The target is a DUF1934 domain-containing protein from Bacillus.

Target sequence: MMKNGVPVQIHVHNVIQQGDDQNVIEFWTTGYYSTKDGATYIQYEEEHDFGHVKSLLKWTENELYIMRSGAVKMRQRFIEQQQTISNYETQYGTFRLATLTKSLGISTNQTDNRGTLKVHYDLNIGEEKHVHTLTIEYKEEQS

Starting Fv, with heavy (HC) and light (LC) chains each numbered sequentially: VH: DVQLQESGPGLVKPSQSLSLTCTVTGYSLTGLSVGNWIRQFPGNKLEWMGYIVSARNISYNPSLKSRISITRDTSKNQFFLQLNSVTTEDTATYYCAIESKYFDYWGQGTLVTVSA VL: DIVLTQSPTIMSVSPGEKVTLTCSASSSVDSSYFYWYQQKPGSSPKVWIYSTSNLASGVPARFSGSGSGTSYSLTISSMEAEDAASYFCLQHTKGIMTFGGGTKLELK

All structures and binding effects here are computed predictions, not measurements.

LC Y33F leaves predicted binding about the same. The starting design cannot be placed reliably on the target, so there are no earlier contacts to compare. In the mutant, this CDR-L1 ring, now without its hydroxyl, rests against target A71 and Q91. The starting design remains the baseline.

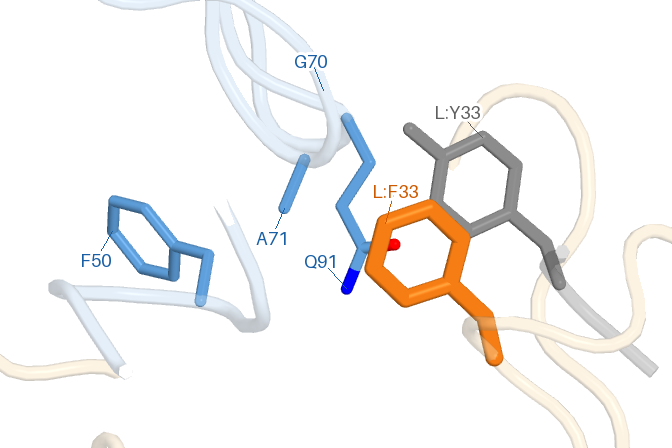
LC Y33F near target A71 and Q91, with the old side chain in gray, the new one in orange and target residues in blue. In every panel, a dashed line is a polar contact in that particular model; the description keeps to bonds found in a majority of the models.

With HC L32V, predicted binding is weaker. The swap shortens a hydrophobic side chain in CDR-H1, but neither version docks convincingly, so contacts cannot explain the loss.

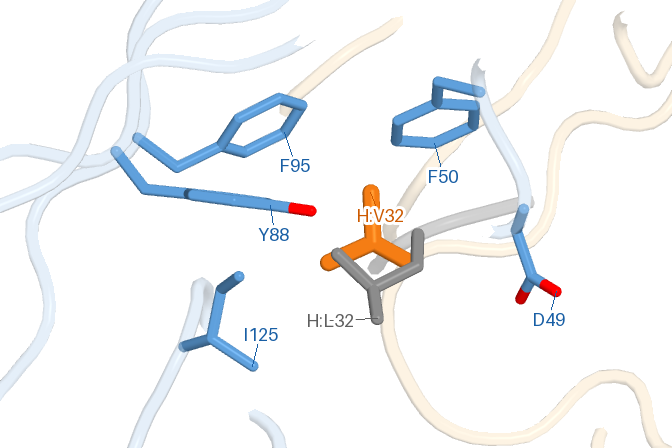
HC L32V with target F50, Y88, F95 and I125.

HC N57W/HC E99L/LC M97L also weakens predicted binding. This mutant adds a bulky ring to CDR-H2, removes a charge from CDR-H3 and replaces a flexible methionine in CDR-L3. Its placement is as uncertain as the baseline's, and no single swap can be blamed.

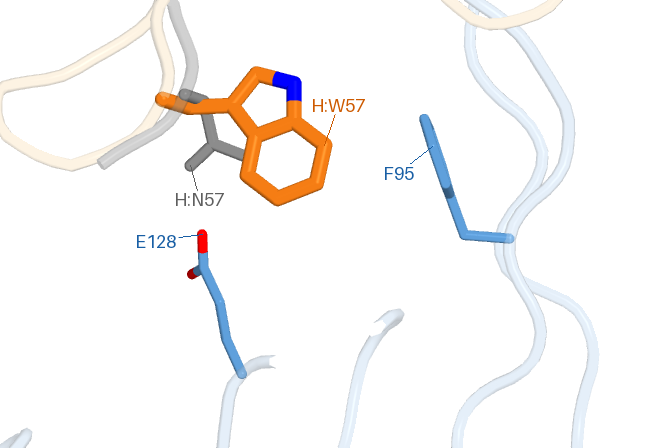
HC N57W with target F95 and E128, the old binder overlaid on the new pose.

HC L29T makes predicted binding stronger, and the Fv now takes a definite position on the target. The threonine, in CDR-H1, only grazes target I16, I25 and D49. A smaller, polar side chain may suit the neighborhood of the aspartate better than leucine, though such light contacts hardly account for the gain. This mutant becomes the baseline.

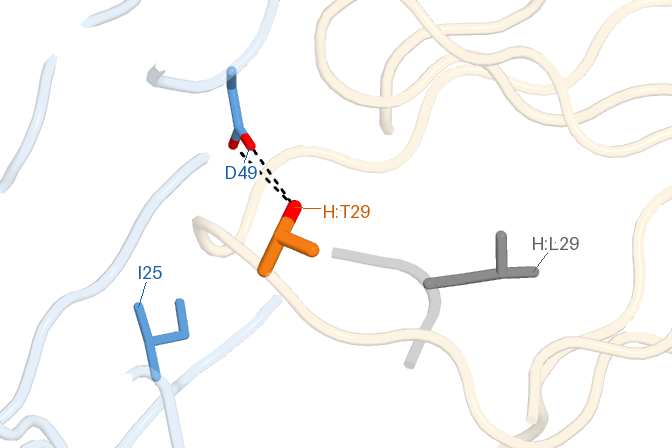
HC L29T with target I25 and D49, the old binder overlaid on the new pose.

Predicted binding is far weaker with HC E99M. The baseline's glutamate lies against target F50 and Y92 and hydrogen-bonds to Q91 and Y92. Methionine cannot replace a carboxylate's hydrogen bonds, which may be why the mutant has no dependable pose.

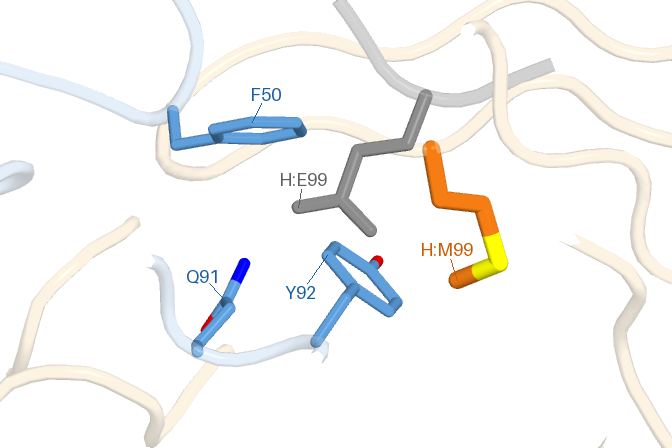
HC E99M with target F50, Q91 and Y92, overlaid on the baseline's pose.

HC L32H gives much weaker predicted binding. The leucine sits in a hydrophobic patch formed by target F50, Y88, F95 and I125. With histidine the docking becomes uncertain, plausibly because a rigid, polar ring fits poorly among those side chains.

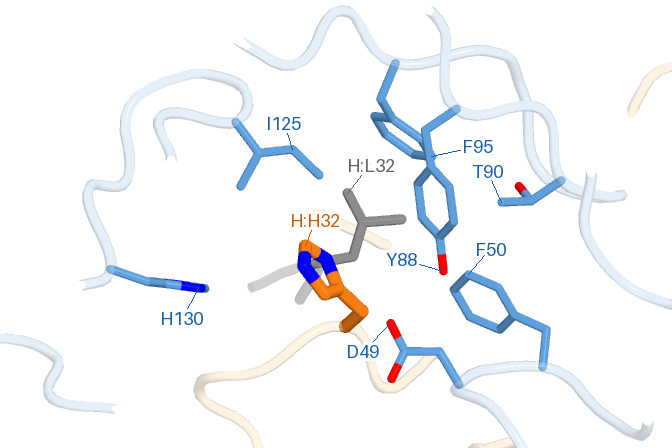
HC L32H with target F50, Y88, F95 and I125.

For HC T29S/HC S54R/LC Y35K, predicted binding is far weaker. All three original residues make only glancing contact: HC T29 with target I16, I25 and D49, HC S54 with target G126, and LC Y35 with target Q91. The mutant cannot be placed reliably. Two long cationic side chains may be hard to accommodate, but the effects are not separable.

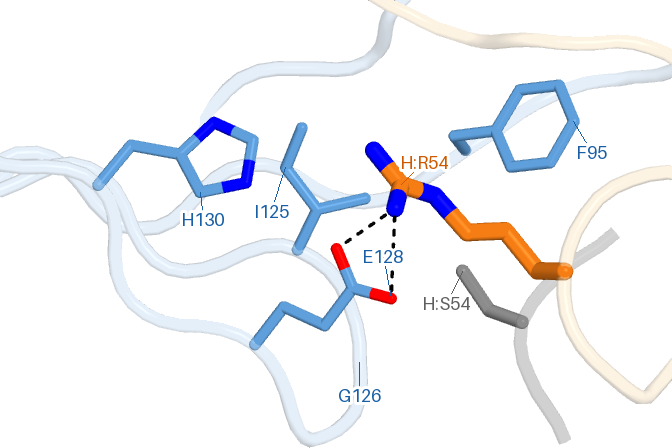
HC S54R with target I125, G126 and E128.

HC T29D/HC V34Y/HC R56H weakens predicted binding sharply. In the baseline, HC T29 is near target D49, HC V34 packs against target F50 and Y92, and HC R56 has no consistent partner. The mutant loses that defined pose. Repulsion between the two aspartates and crowding by the tyrosine are both possible causes.

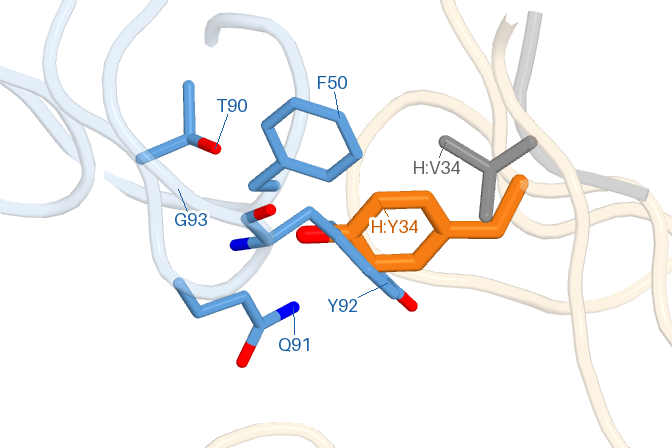
HC V34Y with target F50 and Y92, overlaid on the baseline's pose.

HC Y51H/HC K101F/LC Y35F likewise leaves predicted binding far weaker. The swaps alter HC Y51's packing against target Y92, HC K101's against target H48, and LC Y35's slight contact with target Q91. With no trustworthy pose for the mutant, it is unclear which matters most.

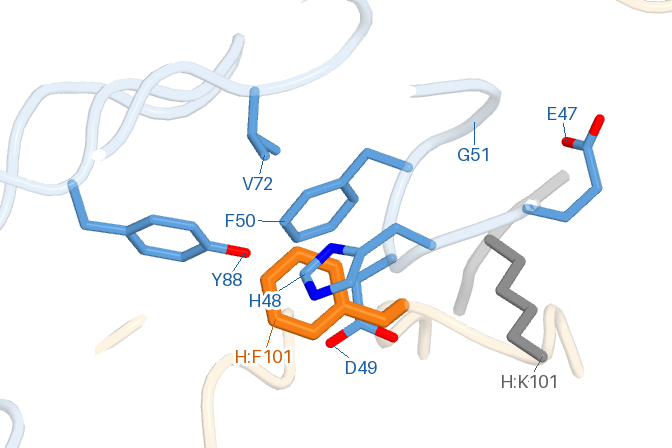
HC K101F with target H48, D49 and F50, overlaid on the baseline's pose.

Under HC V34N/HC R56P/LC Y33W, predicted binding is much weaker. Asparagine puts a polar group where valine meets target F50 and Y92. Proline constrains CDR-H2 at a position with no steady contact, and tryptophan enlarges a ring that rests on target Q91. Any of these could explain why the mutant fails to settle on the target.

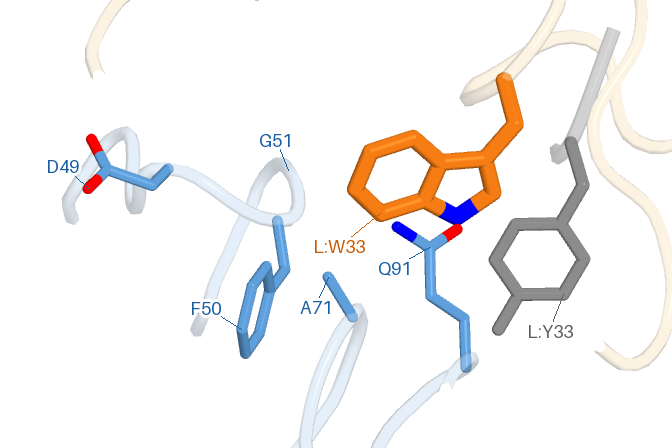
LC Y33W with target A71 and Q91.

HC E99K makes predicted binding weaker. Lysine reverses the charge and cannot accept hydrogen bonds as glutamate can beside target Q91 and Y92, and the pose is again uncertain. As with methionine, a long, flexible replacement seems a poor fit in this baseline.

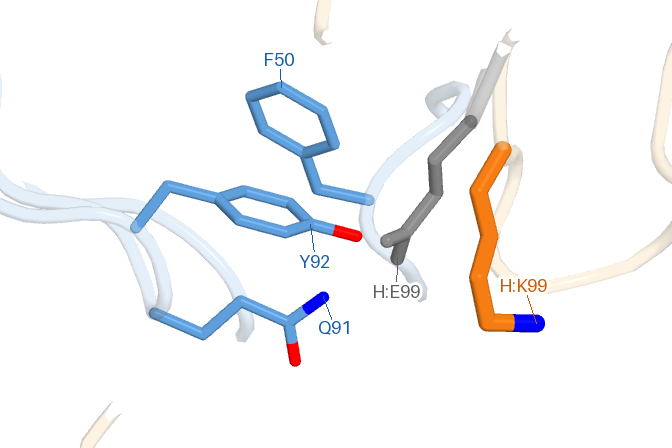
HC E99K with target F50, Q91 and Y92.

With HC G31I, predicted binding is stronger. The CDR-H1 glycine only brushes target I125, E128 and H130. Isoleucine instead packs against target H48, M74, Y88, L97 and L123, and its backbone hydrogen-bonds to D49. HC L32 also gains a backbone hydrogen bond to target D49, while HC T30 loses a hydrogen bond to that residue and HC K101 leaves target H48. Filling a largely hydrophobic pocket probably outweighs those losses. This mutant is the new baseline.

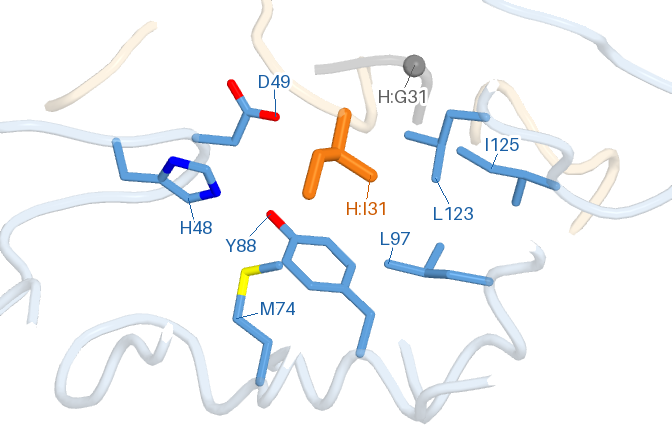
HC G31I with target H48, M74, Y88, L97 and L123.

HC T30P makes no real difference to predicted binding. The threonine packs against target H48 and hydrogen-bonds to D49 through its backbone. Proline, which has no backbone NH, loses that bond but keeps H48 and adds I25, while HC Y102 loses contact with target E47. The changes appear to cancel, and the baseline keeps threonine.

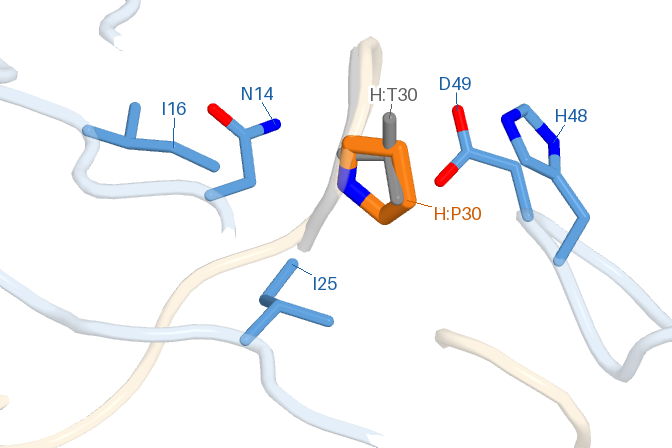
HC T30P with target I25, H48 and D49.

Predicted binding is weaker with HC V34I. Isoleucine touches the same target residues as valine, F50 and Y92, but HC V53 no longer packs against Y92. One extra carbon may be enough to disturb the fit around that ring.

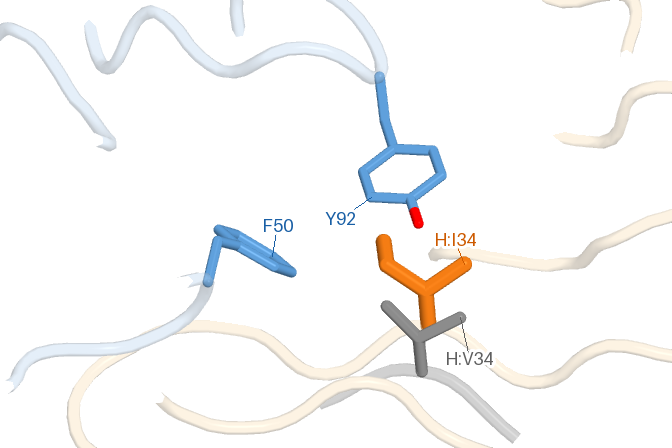
HC V34I with target F50 and Y92.

HC L32A/HC R56K/HC E99I gives far stronger predicted binding and becomes the baseline. Alanine keeps leucine's backbone hydrogen bond to target D49 and its packing on F50, but gives up Y88, F95 and I125. Lysine preserves the salt bridge that arginine makes to target E127 in the preceding baseline. Isoleucine replaces glutamate's packing on target Y92 and hydrogen bonds to Q91 and Y92 with a backbone hydrogen bond to Y92.

Elsewhere, HC N36 gains a hydrogen bond to target Y92, and the HC A55 backbone gains one to target E128. HC T29 trades a hydrogen bond to target D49 for packing, HC I31 leaves target H48, and HC N77 loses its hydrogen bond to target D21. The loops may be reseating now that HC I31 supplies a hydrophobic anchor, but no swap can be credited alone. Evidently neither leucine at HC 32 nor glutamate at HC 99 is essential in this setting.

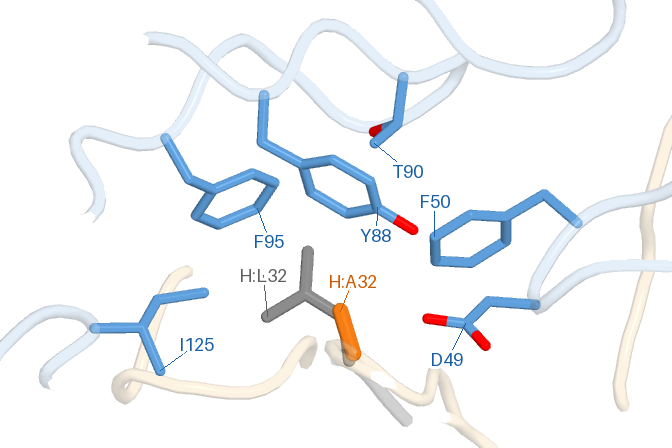
HC L32A with target D49, F50, Y88, F95 and I125.

The best design overall carries HC L29T/G31I/L32A/R56K/E99I. It has a confidently modelled interface and far stronger predicted binding than the start.

Final sequence: VH: DVQLQESGPGLVKPSQSLSLTCTVTGYSTTIASVGNWIRQFPGNKLEWMGYIVSAKNISYNPSLKSRISITRDTSKNQFFLQLNSVTTEDTATYYCAIISKYFDYWGQGTLVTVSA VL: DIVLTQSPTIMSVSPGEKVTLTCSASSSVDSSYFYWYQQKPGSSPKVWIYSTSNLASGVPARFSGSGSGTSYSLTISSMEAEDAASYFCLQHTKGIMTFGGGTKLELK

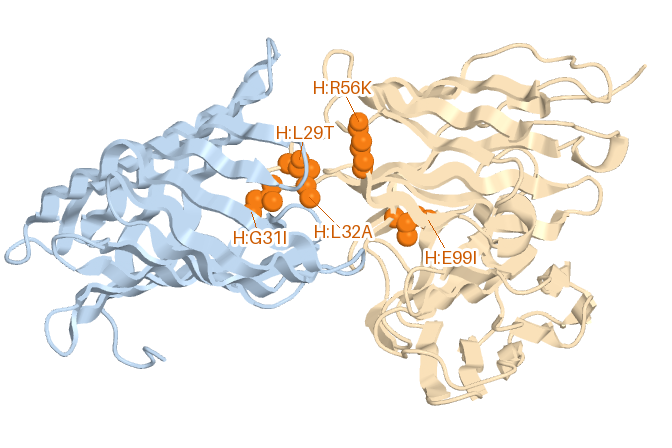
The final complex, with the target in pale blue, the binder in pale orange and side chains that differ from the start as orange spheres.

On this target, the predictions favor a CDR-H1 whose backbone at HC 30 to 32 hydrogen-bonds to target D49, with a branched hydrophobic side chain at HC 31 reaching target M74, Y88, L97 and L123. Threonine is preferred to leucine at HC 29, and valine suits HC 34, against target F50 and Y92. Target Q91 and Y92 form a second focus, met by hydrogen bonds from HC N36, LC Y35, LC H92 and the CDR-H3 backbone, and by packing from HC Y51, HC V53, LC Y33 and LC M97. The rings of HC Y102 and F103 cover target F50 to H52, while cationic HC K56 and framework HC R72 pair with target E127 and E128.

Alanine at HC 32 and isoleucine at HC 99 are supported only together, alongside HC K56 and I31. The predictions argue against histidine at HC 32, extra bulk at HC 34, and methionine or lysine as a lone swap at HC 99.